The target was a CheW-like domain-containing protein from Marinilactibacillus. Its binding site consisted mostly of strands, with adjoining loops and helical segments, and presented a patch of aliphatic side chains bordered by charged ones.

Target sequence: MDKHILFRVGNQIFAIPISSTDRVVHIENLTIIPDMSSYIIGVEDIEGTITPLIDLAERFFAEKITDLNKADTIIVHWKEEKIGLTVNEVLSVETYYENQISDKEGTEKADGIPTSYISAFVQTDDGIVPILDPHLLFNAEQAKELRALLEIEQIQN

The starting design, a 66-residue helical minibinder: GLTKEERFELVEESLRAQLAFKKMVEAGASPEALEEALERAYRYFKEKFGERNAAYVVKLMRKLMQ

Structure prediction before any mutation:
């Protein structure tokens, strides 16, 4: 599958494969959970599933999204579960071919963004765009934190 | 239910519909034009992906009016 969602975090453009996504939504009824990492906005019930929401601007650049009402949230598949990646704006759906995609081993850096979150880069007419892999966003301790939030659904049922 | 490929297609087409609708809202389209767009989307998604998916896509589109 070579279709990707193009989106903006801060002033930076990223892509994520459609095969990694479930849907794009807006935050409606956020529940704030205290004592969590700064990039965790809270949780929201999305069609019966309690879904942790991640502020990617805070995660990548330590600068929270200022107006969540105008932000978009990309629901992604993560370790047999779903989480929400809240971004400043979803821009488009693009088709990229394999000859446009380079894995990160051949690329040292992408202009000040952490390459640890990037699975690959795609070459477009407008420049090079990093492709995110949701499974690379969190280390073991951070993943444990997210799993605790995902288990809230089981308690509430 | 939907195959894996049909699910990817639903994600793509729903997002394209949402982005197009968002542009209409931001351009100040009339309430009548917005309702017509929602009705066209409902018929399209119902025919291709079934009634439940169509209702959900339209729900997502309506949220963009807020």
């Amino acid at each position: 599958m070579d279709k990707h969602i193009l989106f903006r975090v801060g002033n930076q453009i990223f892509a994520i494969p459609i095969s990694s996504t479930d849907r794009v939504v807006h935050i409606e009824n956020l529940t704030i959970i205290p004592d969590m990492s700064s990039y965790i906005i809270g949780v929201e019930d999305i069609e019966g599933t309690i879904t942790p929401l991640i502020d990617l601007a805070e995660r990548f650049f330590a600068e929270k999204i200022t107006d969540l009402n105008k932000a978009d949230t990309i629901i992604v598949h993560w370790k047999e579960e779903k989480i929400g990646l809240t971004v400043n704006e979803v821009l488009s759906v693009e088709t990229y071919y394999e000859n446009q995609i380079s894995d990160k081993e051949g690329t040292e850096k992408a202009d000040g963004i952490p390459t640890s979150y990037i699975s690959a880069f795609v070459q477009t007419d407008d420049g090079i765009v990093p492709i995110l892999d949701p499974h690379l966003l969190f280390n073991a301790e951070q993943a444990k934190e997210l799993r605790a939030l995902l288990e809230i659904e089981q308690i509430q049922n | 239910g939907l195959t894996k490929e049909e699910r990817f297609e639903l994600v793509e087409e729903s997002l394209r519909a949402q982005l197009a609708f968002k542009k209409m809202v931001e351009a100040g389209a009339s309430p009548e034009a917005l309702e017509e767009a929602l009705e066209r989307a409902y018929r399209y998604f119902k025919e291709k992906f079934g009634e439940r998916n169509a209702a959900y896509v339209v729900k997502l589109m309506r949220k963009l009016m807020q």

In the starting model, the binder's first helix lay across target Ile5, Ile18, Val24, Val90 and Val93, while its third helix met Arg23, Val25, His26, Glu28 and Glu47. All structures here were modeled, so every effect on binding should be read as a prediction, not a measurement. Each variant was made from, and compared with, the best design so far, called the reference.

## Variant 1: L19I+Y56H

L19I+Y56H underperformed the starting design in silico by a wide margin. Binder Leu19 had rested against target Leu91 and Ser92, and binder Tyr56 against Arg23 and Glu47. The variant had no reliable bound model. Either the earlier branching of isoleucine or the smaller ring of histidine could have spoiled the packing.

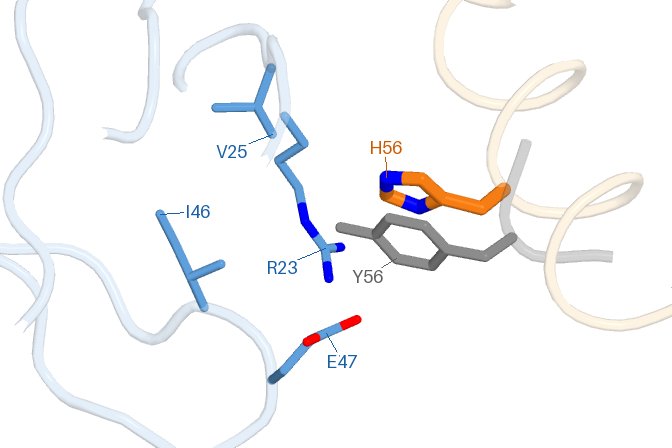
Y56H beside target Arg23, Val25, Ile46 and Glu47, with the old side chain gray, the new one orange and target residues blue. Throughout, dashed lines are the polar contacts of just the one model drawn; some don't hold up in repeat predictions, and the text doesn't count them.

## Variant 2: E12D

E12D was predicted to diminish binding sharply. In the first helix, binder Glu12 had formed a salt bridge with target Lys3 and touched Ile18 and Val93. With aspartate, the binder could not be placed with confidence. The charge was unchanged, which suggested that the reach of glutamate's extra methylene group mattered.

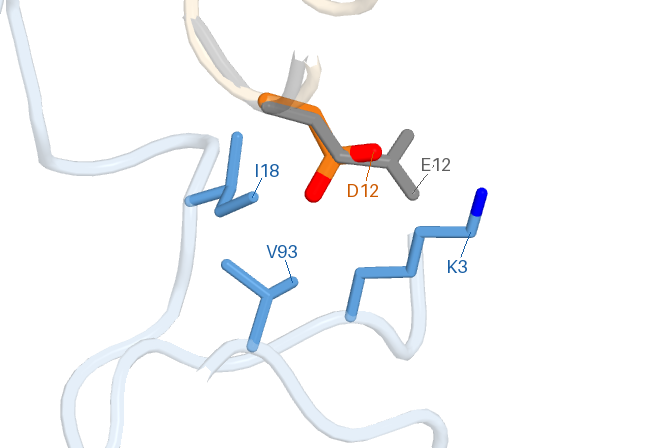
E12D laid onto the reference pose, with target Lys3, Ile18 and Val93.

## Variant 3: Q18R

Q18R left predicted binding about the same and was not kept. Binder Gln18 had only grazed target Val24, whereas arginine lay against His26, hydrogen-bonded to it and formed a salt bridge with Asp72. The cost of desolvating and ordering a long charged side chain may have canceled these gains.

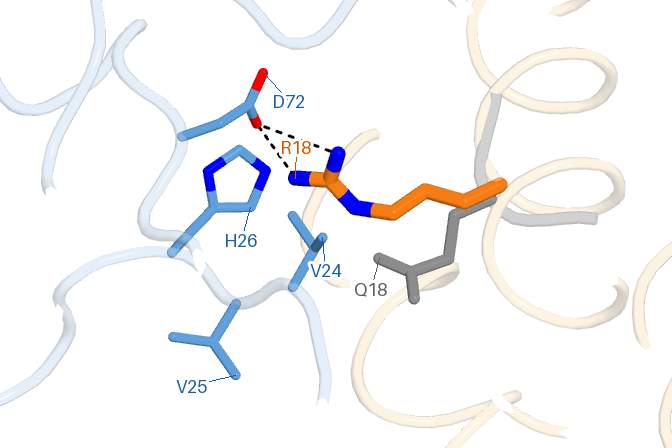
Q18R with target Val24, Val25, His26 and Asp72.

## Variant 4: V11F

With V11F, the binder was predicted to bind far more weakly. Its Val11 had sat against target Ile18 and Asp22, and no dependable arrangement emerged for phenylalanine. A rigid aromatic ring was probably too bulky for the space between the first helix and the target.

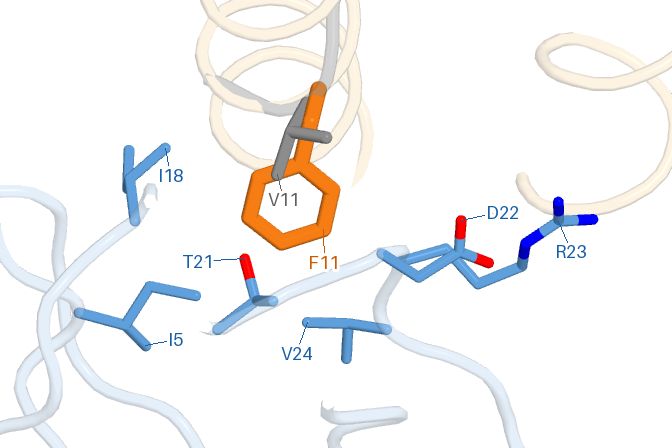
V11F laid onto the reference pose, among target Ile5, Ile18, Thr21, Asp22, Arg23 and Val24.

## Variant 5: V11I+K63L

V11I+K63L performed on a par with the reference in silico and was set aside. Binder Ile11 kept valine's contacts with target Ile18 and Asp22. In the third helix, Leu63 touched target Glu28, as lysine had, and also His26. Both side chains were accommodated, although small opposing effects could have been hidden in the pair.

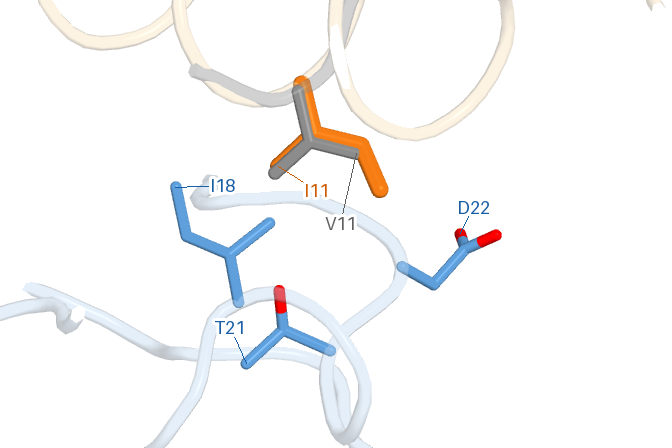
V11I with target Ile18, Thr21 and Asp22.

## Variant 6: V11Q

V11Q made little difference to predicted binding, so valine stayed. Binder Gln11 retained the contacts with target Ile18 and Asp22 and added a hydrogen bond to the Thr21 backbone. Elsewhere, binder Glu26 came close to target Glu89, a pairing of like charges that may have offset the new bond. Position 11 seemed to accept a slender, flexible side chain more readily than a ring.

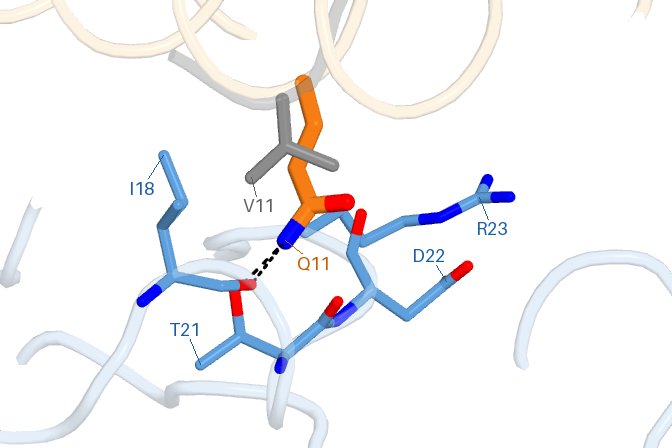
V11Q with target Ile18, Thr21, Asp22 and Arg23.

## Variant 7: K22H

K22H greatly underperformed in silico. Binder Lys22, in the first helix, had made only glancing contact with target Asp72 and Glu89, yet the variant lacked a trustworthy bound model. Such light contacts did not explain the size of the loss, though a shorter, mostly neutral histidine would also give up longer-range attraction to both carboxylates.

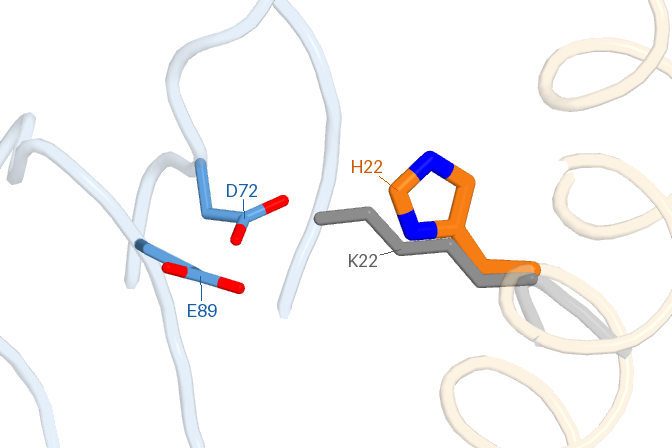
K22H laid onto the reference pose, with target Asp72 and Glu89.

## Variant 8: Q18W+L19F

Q18W+L19F was predicted to diminish binding severely. Binder Gln18 had brushed target Val24, and its neighbor Leu19 had fitted against Leu91 and Ser92. With two adjacent aromatic residues, the binder's placement became uncertain. Crowding against the target's strands was a plausible cause, but neither edit could be singled out.

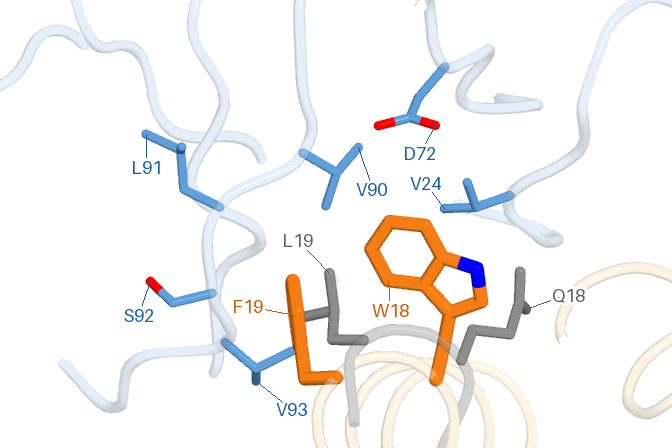
Q18W+L19F with target Val24, Asp72, Val90, Leu91, Ser92 and Val93.

## Variant 9: R16F

The R16F variant was predicted to bind much more weakly. Binder Arg16 had lain against target Val93 and donated a hydrogen bond to its backbone. Phenylalanine gave no convincing complex. Its side chain can pack but cannot donate that bond, so the loss of a polar anchor on the strand was a likely reason.

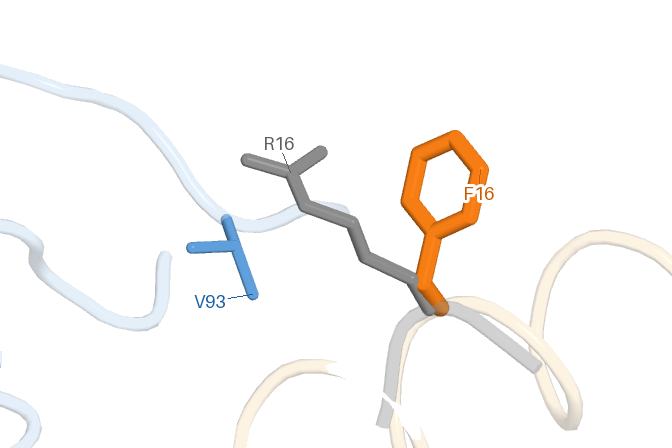
R16F beside target Val93.

## Variant 10: E26R+L60A

E26R+L60A outperformed the starting design in silico by a large margin and became the reference. Binder Glu26 had had no lasting partner on the target, but Arg26 formed a salt bridge with Glu89. In the third helix, Leu60 had pressed on target Val25, whereas Ala60 only skimmed Val24 and His26. Two hydrogen bonds also appeared, from binder Arg7 to the target's Thr21 backbone and from binder Gln18 to target His26.

The charge reversal plausibly suited this acidic edge of the site, and the smaller side chain may have let the helices settle closer. The share due to each edit remained unknown.

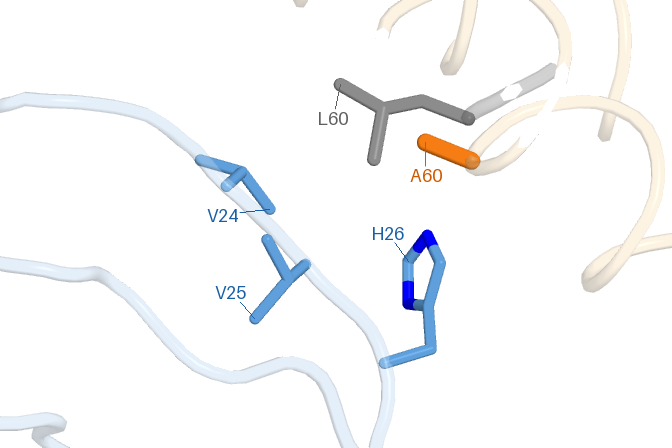
L60A with target Val24, Val25 and His26.

## Variant 11: K63L

K63L, this time alone, was predicted to boost binding and was carried forward. Binder Leu63 lay against target His26 and Glu28, just as lysine had, while binder Arg7 lost its hydrogen bonds to the Thr21 backbone and His77. These contacts did not account for the gain, although leucine may have covered the same surface at a lower desolvation cost. The neutral result in variant 5 had come with V11I and a different reference.

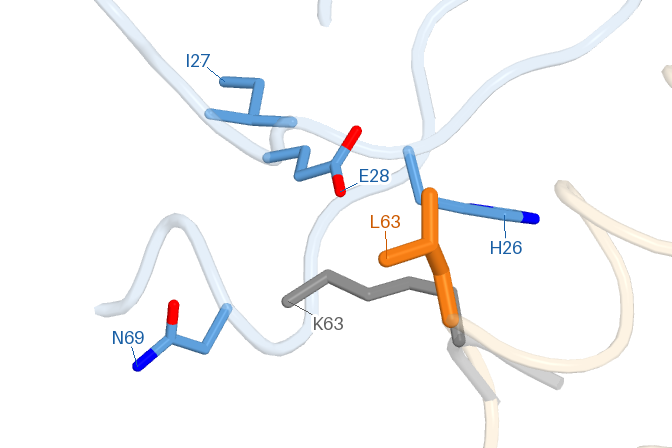
K63L with target His26, Ile27, Glu28 and Asn69.

## Variant 12: V11F+L15Y

V11F+L15Y heavily underperformed the new reference in silico. Binder Val11 had touched target Ile18, and Leu15 had occupied the hydrophobic patch of Ile5, Val24, Val90 and Val93. No reliable complex was obtained. Tyrosine may have been too large and polar for that patch, but V11F had already been very damaging alone and could have sufficed.

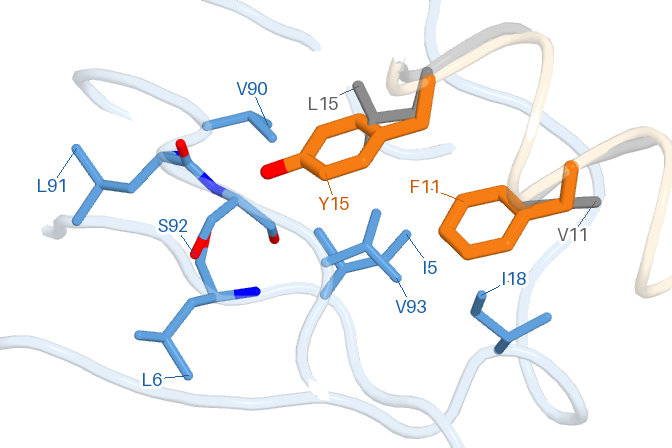
V11F+L15Y laid onto the reference pose, with target residues including Ile5, Ile18, Val90 and Val93.

## Variant 13: L19I+E47R

For L19I+E47R, the prediction was much weaker binding. Binder Ile19 still touched target Ser92 but lost leucine's contact with Leu91. Binder position 47, in the second helix, made no persistent target contact as either glutamate or arginine. The lost packing pointed toward side-chain shape at position 19, although an indirect effect of the charge reversal could not be excluded.

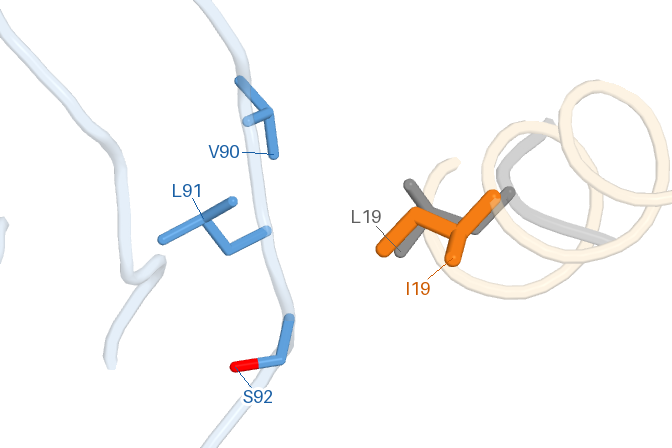
L19I with target Val90, Leu91 and Ser92.

## Variant 14: V57A+Q66E

V57A+Q66E underperformed in silico. Binder position 57 had no sustained contact with the target before or after, while the terminal Gln66 had lightly touched target Ile27 and Asn69, contacts that glutamate did not maintain. So small an interface change explained little, and alanine may instead have loosened the packing of the third helix within the binder.

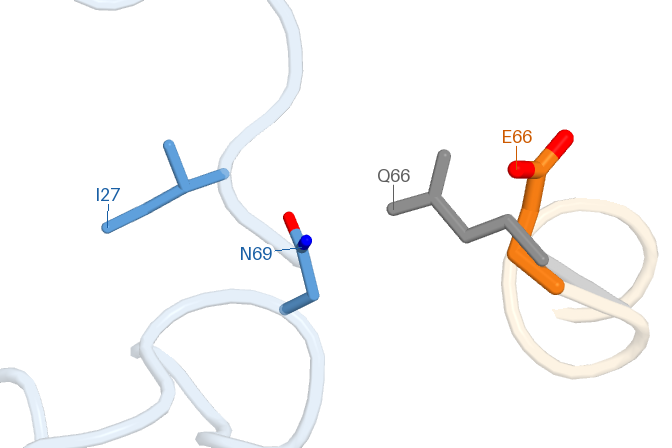
Q66E with target Ile27 and Asn69.

## Variant 15: R26K+L64T

R26K+L64T was predicted to diminish binding greatly. Binder Lys26 kept the positive charge but not arginine's salt bridge with target Glu89. Binder Thr64 still touched target His26, as leucine had, yet the hydrogen bond from binder Gln18 to that histidine disappeared. Lysine's shorter reach could have contributed, as could threonine's smaller nonpolar surface and lower helix propensity.

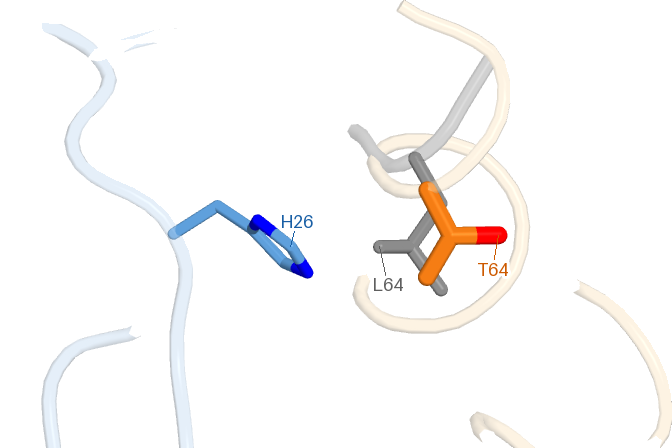
L64T beside target His26.

## Variant 16: L15A

The L15A variant was predicted to bind more tightly and became the reference. Binder Leu15 had contacted target Ile5, Val24, Val90 and Val93, whereas alanine merely grazed Val24 and Val93. Nearby, however, binder Val11 gained packing against target Thr21, and binder Gln18 against Val24. Despite its many contacts, leucine may have propped the first helix slightly away from the surface.

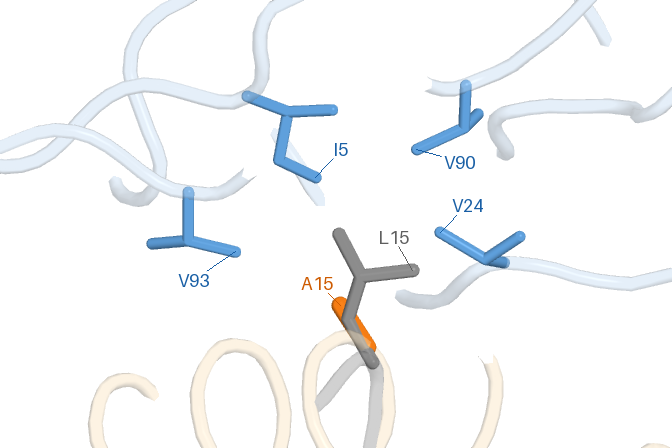
L15A with target Ile5, Val24, Val90 and Val93.

## Variant 17: L19Y

L19Y underperformed steeply in silico. Binder Leu19 had by now spanned target Val90, Leu91 and Ser92, and tyrosine retained only Leu91. Gains elsewhere did not compensate: binder Glu12 touched target Val93, binder Lys22 paired with Glu89, and the backbone of binder Ala60 hydrogen-bonded to His26. This single edit gave the clearest sign that leucine's shape suited this stretch of strand.

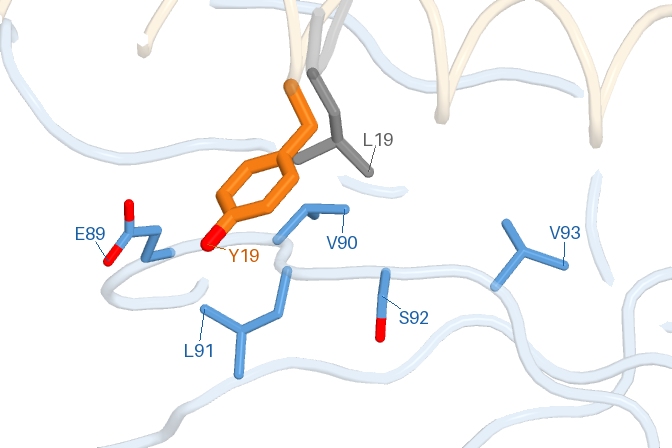
L19Y with target Glu89, Val90, Leu91, Ser92 and Val93.

## Variant 18: E12V+L64Y

With E12V+L64Y, the binder was predicted to bind far more weakly. Its Glu12 had formed a salt bridge with target Lys3, and its Leu64 had rested on His26. The variant's position on the target was unresolved. Removing the carboxylate was a likely cause, given the sensitivity seen with E12D, but tyrosine's bulk may also have played a part.

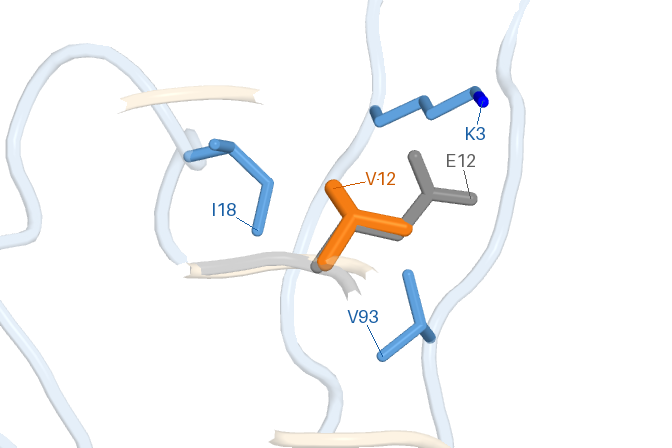
E12V laid onto the reference pose, with target Lys3, Ile18 and Val93.

## What the target wanted from a binder

The best design overall was variant 16, which carried L15A+E26R+L60A+K63L. It far outperformed the starting design in silico, and its interface was modeled with confidence.

Final sequence: GLTKEERFELVEESARAQLAFKKMVRAGASPEALEEALERAYRYFKEKFGERNAAYVVKAMRLLMQ

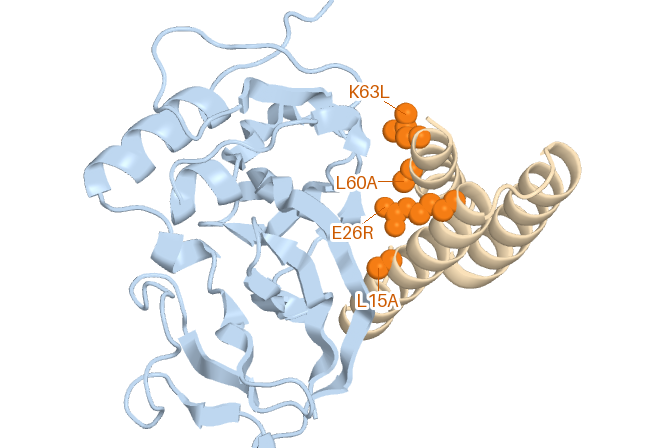
The whole final complex, with the target pale blue, the binder pale orange and the side chains that differ from the start as orange spheres.

The predictions favored a first helix that covered the target's nonpolar surface without crowding it. Binder Phe8 and Val11 lay on target Ile18, and Leu19 lay along Val90 to Ser92. Position 11 also tolerated glutamine and, in a paired edit, isoleucine. Alanine was preferred to leucine at position 15, whereas every variant that replaced Leu19 fared much worse.

Around this center, the models favored polar side chains with enough reach: binder Glu12 for target Lys3, Arg16 for the Val93 backbone, and Gln18 for the Val24 backbone and His26. The target's acidic Asp72 and Glu89 were matched by binder Lys22 and Arg26. On the third helix, Tyr56 covered target Arg23, Val25 and Glu47, Lys59 paired with Glu28, and Leu63 and Leu64 met His26. Alanine at binder position 60 belonged to the favored combination, though it was introduced only together with Arg26.

The predictions argued against aromatic residues at binder positions 11, 16 and 19, a shorter acid at 12, and histidine at 22. Overall, they favored side chains of suitable size, reach and charge over those that simply added contacts.